# Fitting a three-helix minibinder to human FK506-binding protein-like

A tryptophan stands out on the target, human FK506-binding protein-like. Its broad indole ring offers both a flat surface to lean on and a hydrogen bond donor, and the starting design, a 92-residue minibinder, gathered side chains from its second and third helices around it. Every structure and effect described here was computed from a prediction of the complex, not measured.

Target sequence: METPPVNTIGEKDTSQPQQEWEKNLRENLDSVIQIRQQPRDPPTETLELEVSPDPASQILEHTQGAEKLVAELEGDSHKSHGSTSQMPEALQASDLWYCPDGSFVKKIVIRGHGLDKPKLGSCCRVLALGFPFGSGPPEGWTELTMGVGPWREETWGELIEKCLESMCQGEEAELQLPGHSGPPVRLTLASFTQGRDSWELETSEKEALAREERARGTELFRAGNPEGAARCYGRALRLLLTLPPPGPPERTVLHANLAACQLLLGQPQLAAQSCDRVLEREPGHLKALYRRGVAQAALGNLEKATADLKKVLAIDPKNRAAQEELGKVVIQGKNQDAGLAQGLRKMFG

Starting binder: MSDEEKEELNREINILSDATVGIIKFILKGPLPPEIAMALVKRKISFLEEALEEFQMETDDEEKQEIFYEAVEELKGILKELLEELREEEER

Here is the predicted structure of the unmutated complex.
């Protein structure tokens, strides 16, 4: 790519994105060469606070500091959600941990160690105590594979998976099951063999895993669990989204299935977005047009809803679902028009 | 892509690039044991993978998707080279 000519002073030139980011990276890497030529800093000794000679304690201090540093160096907005960094002093003890998405709180009975937490495919040795019969893992010691197995489909499987994902090796935690009046359940992550990270997987492996997640999502959907299905379809889609663009055609199927789940979950904005991805590739996709029409109507975007539903009927004039939904949209529009007419009359009062 | 879109995409990539180089500099200079340094590198590679997933999910422009993919893969490649260097150090 050729360098553009020298520009006159005072013009707000836009840099060419590919050349600018590549140039910036190259310049930053030149500074890395200088650092490699310097001696490494010696291990830091804690001045006023002697750390136990226990190697696990030293590793813990380093990993906690490293996690903070990585978050600061990443400079991303992904940390802008969740609970505040300010917690009440009574609740700041090492006992309580709040999931950032708000889905659960765990009481940490025994702290774990290390930076590593179980990922997809990790084989975990877990002690599970107190789960209600038929709604959780078997009582006692068991091996759970993250992302695989019937335990994920139990009533509390997804909560357990989220909890395990938050745990370091050696951690023991108590959880109060949401909406359950029984005593807290206890979960110990004794050890785990780390599965491969997604970025270590070959294209064919990612495609195979995505097919498995899609199949499981379909089973959950047919069993009346659109929340579980949506999570499975989402995981499958994320695997395929890391493949070289434009990606495999299964992405379109996953977006369509996800849209169906999102409508059932009352998430019309997300459903419309998922349908947009389908319609970019297949502009005549009847289910996606219908679902986007339903989603737009739920959002109050009646002109968009009408356009999508009429497009369905142009392709399939006998589509009763589209006819019925279009009728609902027309009625919704008349109610809005009646409300506007009444408001205009009040302007003269 | 418009010039404004190219500039915005470049800014997003530079944020990731600068953060990635910053972590590399810290690891090469800092006193971290090799095992902990490798864990940090792996975590950053995973973060880049997640950023790619989010961008590809939210962006409908194939040109933007291709450029972002190439940038993320370049950064991942640099980190994978560092990871291998750290593995060799641990084995000695």
């Amino acid at each position: 790519m050729e360098t553009p000519p020298v520009n006159t002073i005072g013009e707000k030139d836009t840099s060419q994105p590919q050349q600018e980011w590549e140039k910036n990276l190259r310049e930053n890497l030149d500074s890395v060469i200088q650092i490699r030529q310097q001696p490494r800093d010696p291990p830091t000794e804690t001045l006023e606070l002697e750390v136990s000679p226990d190697p696990a304690s030293q590793i813990l201090e380093h990993t906690q500091g490293a996690e903070k540093l990585v978050a600061e160096l990443e400079g991303d907005s992904h940390k802008s959600h969740g609970s505040t960094s300010q917690m009440p002093e009574a609740l700041q003890a090492s006992d309580l941990w709040y999931c950032p998405d708000g889905s659960f709180v765990k009481k940490i009975v025994i702290r774990g160690h290390g930076l590593d937490k179980p990922k997809l495919g990790s084989c975990c040795r877990v002690l599970a105590l107190g789960f209600p019969f038929g709604s959780g893992p078997p009582e006692g010691w068991t091996e759970l594979t993250m992302g695989v197995g019937p335990w994920r489909e139990e009533t509390w499987g997804e909560l357990i998976e989220k909890c395990l994902e938050s745990m370091c090796q050696g951690e023991e935690a108590e959880l109060q099951l949401p909406g359950h009046s029984g005593p807290p359940v206890r979960l110990t992550l004794a050890s785990f063999t780390q599965g491969r990270d997604s970025w270590e997987l070959e294209t064919s492996e990612k495609e195979a895993l995505a097919r498995e997640e899609r199949a499981r999502g379909t089973e959950l959907f047919r069993a009346g669990n659109p929340e579980g299905a949506a999570r499975c379809y989402g995981r499958a889609l994320r695997l395929l989204l890391t493949l070289p663009p434009p990606g495999p055609p299964e992405r379109t199927v996953l977006h369509a299935n996800l849209a169906a789940c999102q409508l059932l979950l009352g998430q019309p904005q997300l459903a419309a977005q998922s349908c947009d991805r389908v319609l970019e590739r297949e502009p005549g996709h009847l289910k996606a047009l219908y679902r986007r029409g339903v989603a737009q109507a739920a959002l109050g975007n009646l002109e968009k809803a009408t356009a999508d539903l009429k497009k369905v009927l142009a392709i399939d004039p006998k589509n009763r679902a589209a006819q019925e939904e279009l009728g609902k949209v027309v009625i919704q529009g008349k109610n809005q028009d009646a409300g506007l007419a009444q408001g205009l009359r009040k302007m003269f009062g | 892509m418009s010039d404004e879109e190219k500039e915005e995409l470049n800014r997003e990539i530079n944020i990731l690039s600068d953060a990635t180089v910053g972590i590399i500099k810290f690891i090469l200079k800092g006193p971290l044991p090799p095992e902990i340094a490798m864990a940090l590198v792996k975590r950053k590679i995973s973060f880049l993978e997640e950023a790619l997933e989010e961008f590809q999910m939210e962006t409908d422009d194939e040109e933007k998707q291709e450029i972002f993919y190439e940038a993320v893969e370049e950064l991942k490649g640099i980190l994978k080279e560092l990871l291998e260097e750290l593995r060799e150090e641990e084995e000695r």

That tryptophan is the target's Trp199. The binder also covered the target's Leu241 to Pro245 stretch, while its first helix ran alongside target residues from Trp21 to Arg36.

## Round 1: E58W + L75W

Under E58W + L75W, the predicted interface became neither stronger nor weaker. In helix 2, Glu58 had only grazed the target's Arg277, whereas Trp58 lay against target Leu270 and Gln273. In helix 3, Trp75 kept the leucine's contact with target Leu25 and added Asn28. However, binder Asn14 lost its hold on target Trp21 and Asn24, so gains and losses may have cancelled. The starting design remained the running best.

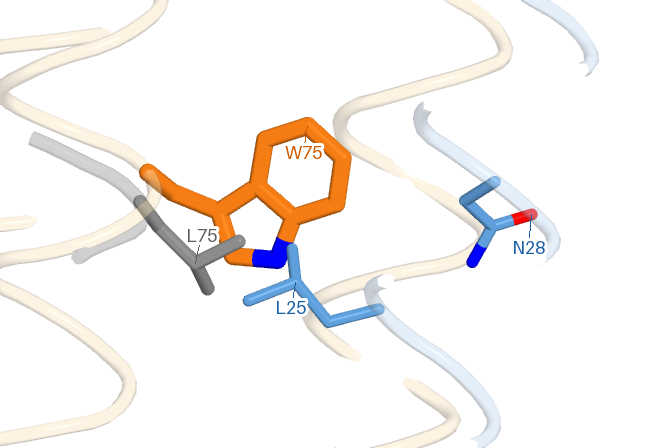
L75W, with the old side chain in gray, the new one in orange, and target Leu25 and Asn28 in blue. These views use one predicted model apiece and draw its polar contacts as dashes; the text goes by what most predictions agree on, which may be fewer bonds.

## Round 2: N14I + I45V

What N14I + I45V did, basically, was leave predicted binding as it was. In helix 1, Ile14 still touched the target's Trp21 and Asn24, but its nonpolar side chain could not keep the hydrogen bond to Asn24. In helix 2, the smaller Val45 still reached target Trp199. Preserved packing may explain the tolerance. Neither substitution was kept.

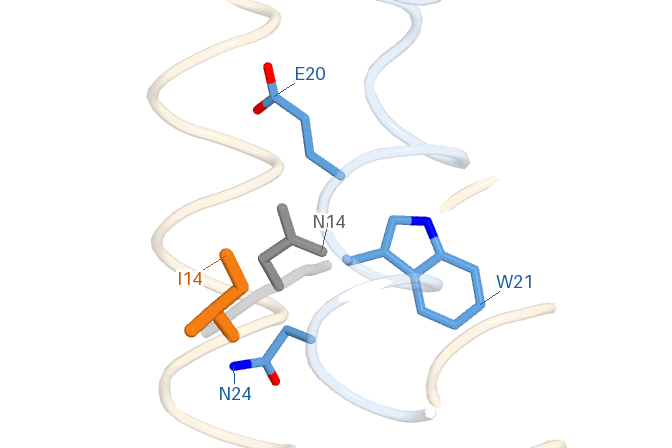
N14I beside target Glu20, Trp21 and Asn24.

## Round 3: Y69G + E74D

Judged against the running best, Y69G + E74D conferred greatly diminished binding in the prediction. Both positions sit in helix 3, where Tyr69 had covered the target's Leu243, Pro244 and Pro245, and Glu74 had merely brushed target Leu25. The variant could not be placed reliably, so its contacts are unknown. Aromatic rings stack well on prolines, and glycine both removes the ring and tends to loosen a helix. That makes Y69G the likelier cause, though it was not tested alone. The pair was dropped.

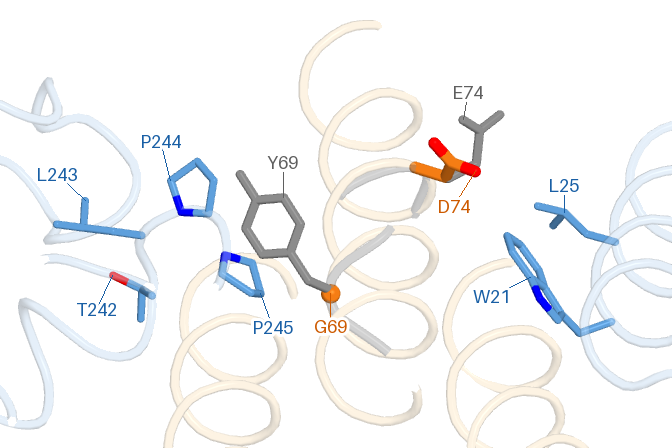
Y69G and E74D laid onto the earlier design's pose, near target Trp21, Leu25 and Thr242 to Pro245.

## Round 4: L28V + K42R

With L28V + K42R, the modelled interface grew stronger. In helix 1, Val28 retained the leucine's contact with target Arg36 and also met Ile35. In helix 2, Arg42 stayed against target Trp199, as the lysine had, and formed a salt bridge with neighbouring Glu200. Arginine's flat, charged tip suits an aromatic ring flanked by an acid, which is a plausible source of the gain, although either substitution could have contributed. The variant became the running best.

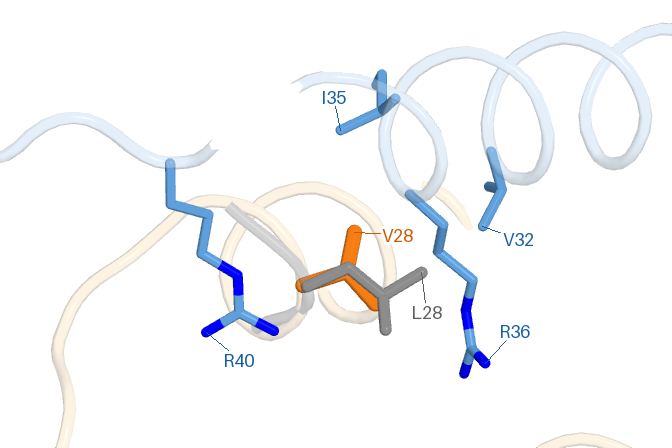
L28V among target Val32, Ile35, Arg36 and Arg40.

## Round 5: A39V + D60V

In essence, A39V + D60V boosted predicted binding. In helix 2, Val39 presented a larger hydrophobic surface to target Leu115, which the alanine had already touched, and nearby binder Arg43 gained a hydrogen bond to that leucine's backbone. In the loop after helix 2, Asp60 had been only skimming target Arg277 and Glu280, while Val60 settled against Asp276 and Glu280. Removing a negative charge beside these acids may have helped, but the two effects were not separated. Both substitutions joined the running best.

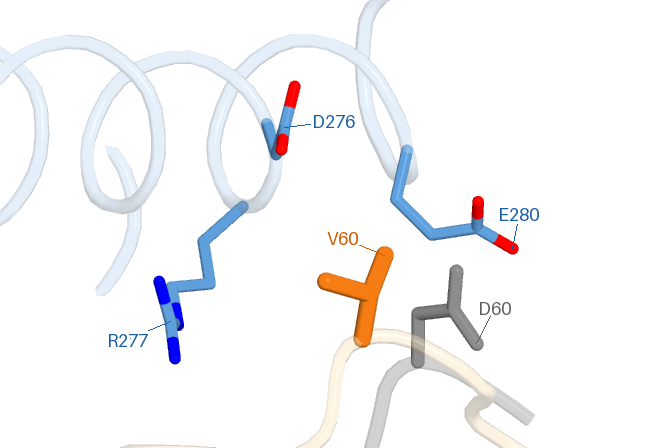
D60V beside target Asp276, Arg277 and Glu280.

## Round 6: E58S + E62N

Compared with the running best, E58S + E62N brought no real change in computed binding. Ser58 preserved a hydrogen bond to target Arg277, made through the binder's backbone. In helix 3, neutral Asn62 gave up the glutamate's salt bridge to target Arg281 and most of its contact with Glu280. The binder shifted, and its Lys29 found a hydrogen bond to target Gln38, perhaps compensating. The pair was set aside.

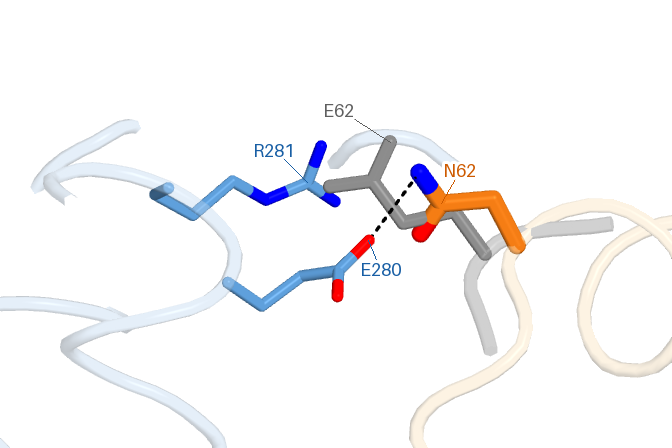
E62N beside target Glu280 and Arg281.

## Round 7: I23A + K29R

Under I23A + K29R, both in helix 1, the predicted interface was about as strong as before. Ile23 had made only glancing contact with target Leu73 and Glu74, and alanine made none that lasted. Lys29 had rested on target Ile35 and Asp41, with a backbone hydrogen bond to the latter, while Arg29 hardly reached Ile35. These contacts seem to have been dispensable, and the running best stood.

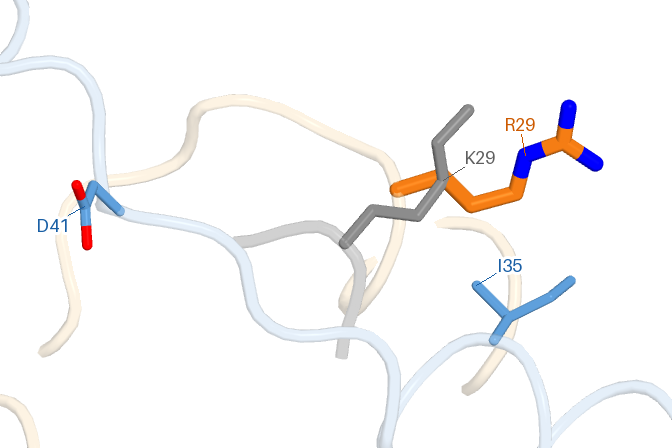
K29R near target Ile35 and Asp41.

## Round 8: E49D + Q65Y

What E49D + Q65Y did was reduce predicted binding. In helix 2, Glu49 had touched target Trp199, hydrogen-bonded to Thr242 and formed a salt bridge with Lys206. Aspartate, with the same charge but one carbon less, kept only the Trp199 contact. In helix 3, Gln65 had scarcely met target Arg251, whereas Tyr65 hydrogen-bonded to it and leaned on Pro245. The binder also shifted. Lost reach at position 49 is a reasonable explanation, but the tyrosine may share the blame. Both were discarded.

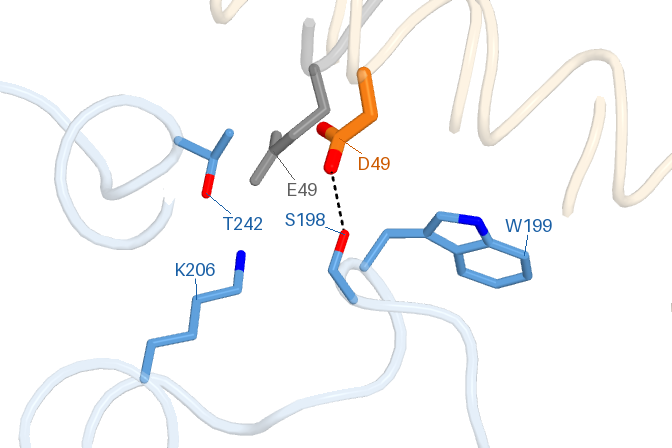
E49D among target Ser198, Trp199, Lys206 and Thr242.

## Round 9: E66D + E85R

Set against the running best, E66D + E85R made no appreciable difference to expected binding. Both lie in helix 3. Asp66 still touched target Pro245, while the charge reversal at 85 broke a salt bridge with target Arg36. Exposed salt bridges often contribute little, and new contacts with target Pro17 and Gln18 may have offset the loss. Neither substitution was carried forward.

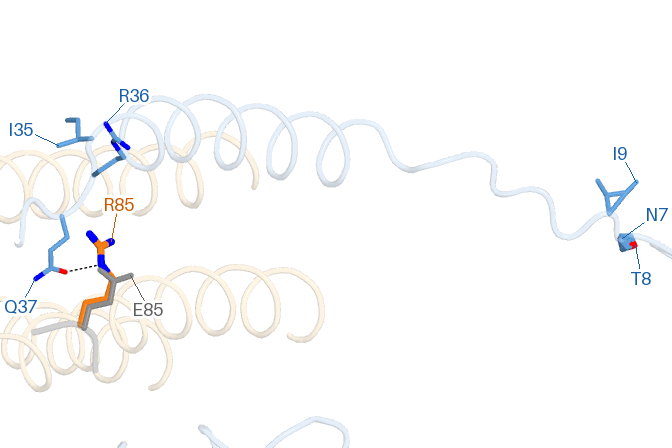
E85R with nearby target residues, including Ile35, Arg36 and Gln37.

## Round 10: G30S + Q65Y

Under G30S + Q65Y, the modelled interface became weaker. Gly30, in the loop after helix 1, had lightly touched target Arg40, and serine found no steady partner. Tyr65 again reached target Pro245, this time hydrogen-bonding to the backbone of Leu241. As in round 8, binder Asn10 lost contact with target Glu20. The repetition casts suspicion on Tyr65, though the loop may also have needed glycine's flexibility, and the local contacts do not explain the decline. The pair was dropped.

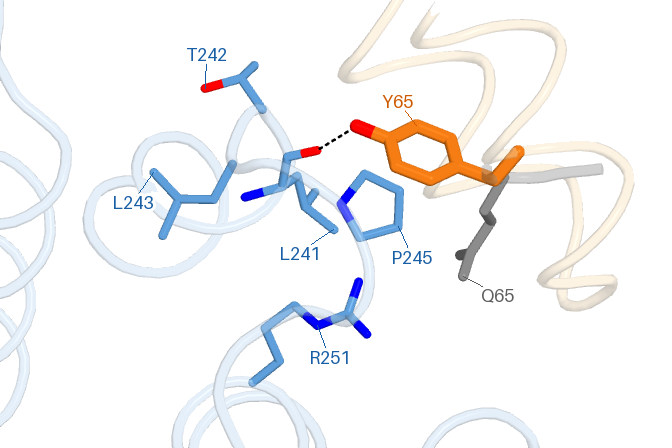
Q65Y near target Leu241, Thr242, Leu243, Pro245 and Arg251.

## Round 11: V21I + E74I

V21I + E74I essentially left predicted binding where it was. In helix 1, Ile21 kept the valine's contact with target Asn28 and extended to Leu25 and Leu29. Ile74 lay against target Trp21, as the glutamate had by this stage. The added hydrophobic contact may have been balanced by the loss of binder Glu53's salt bridge to target Arg238. The running best was unchanged.

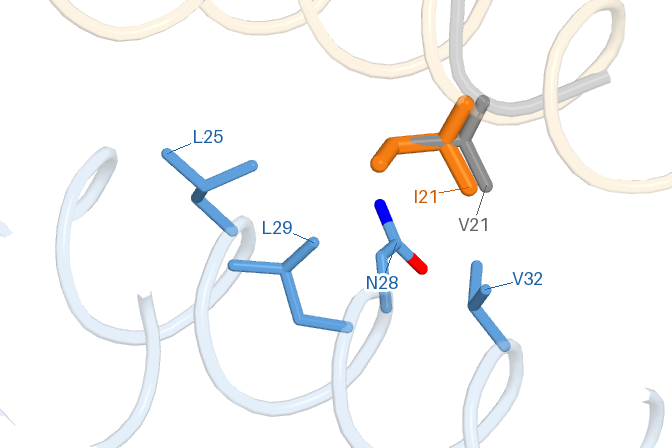
V21I among target Leu25, Asn28, Leu29 and Val32.

## Round 12: I13A + Y69H

Judged against the running best, I13A + Y69H gave diminished binding in the model. In helix 1, Ile13 had rested on target Trp21, but Ala13 met Leu25 instead. The binder shifted, and its Asn14 left target Asn24. His69 retained the tyrosine's contacts with target Leu243 to Pro245 and added a hydrogen bond to the backbone of Thr242. Lost bulk at 13, a smaller and more polar ring at 69, or both could be responsible. Neither was kept.

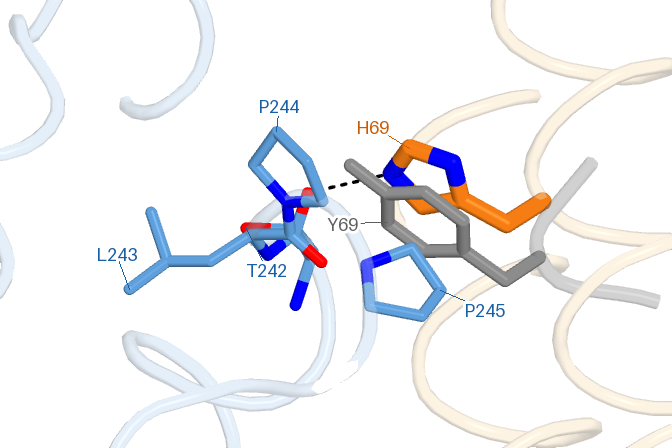
Y69H beside target Thr242, Leu243, Pro244 and Pro245.

## Round 13: V21T + K25S

With V21T + K25S, the predicted interface ended up neither stronger nor weaker. In helix 1, position 21 traded target Asn28 for Ile35. Short Ser25 lost the lysine's hydrogen bond to target Ser31 and its contact with Val32, and only brushed Ile35. The binder moved, with its Met1 and Lys6 engaging target Trp21 in place of Asn10 and Ile13, which suggests this helix had more than one workable position. The pair was set aside.

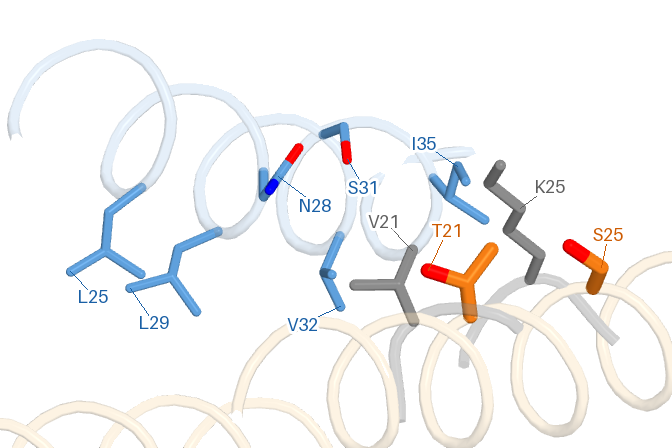
V21T and K25S along target Leu25, Asn28, Leu29, Ser31, Val32 and Ile35.

## What this target wants from a binder

The best design overall came from round 5 and carried L28V + A39V + K42R + D60V. Its interface was confidently modelled, and it was predicted to bind better than the start.

Final binder: MSDEEKEELNREINILSDATVGIIKFIVKGPLPPEIAMVLVRRKISFLEEALEEFQMETVDEEKQEIFYEAVEELKGILKELLEELREEEER

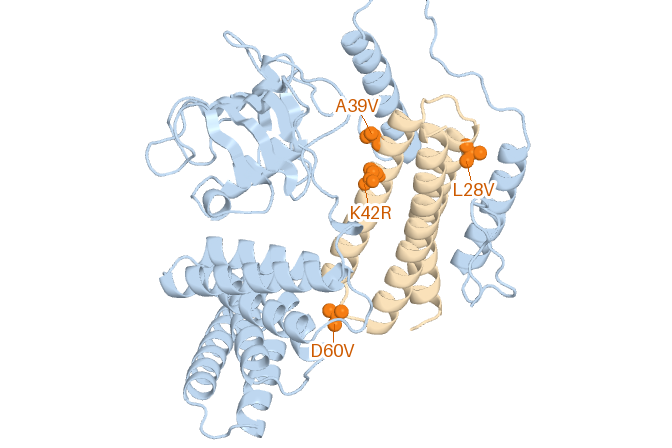
The final complex, with the target in pale blue, the binder in pale orange and the side chains that differ from the start as orange spheres.

Because substitutions came in pairs, the lessons for single positions are inferences. Around target Trp199, the predictions favor long, charged binder side chains: arginine at 42 to reach Asp197 and Glu200, and glutamate at 49 to reach Lys206 and Thr242. They favor tyrosine at 69 over the target's proline loop and a substantial hydrophobic residue at 13 against target Trp21. Compact valines suit positions 28, 39 and 60, facing target Arg36, Leu115 and the acidic Asp276 and Glu280, respectively.

Binder positions 14, 21, 25, 58 and 85 were among those that accepted changes without predicted benefit. The predictions argue against removing or shrinking the ring at 69, shortening the side chains at 13 or 49, and placing tyrosine at 65, however attractive its added contacts look.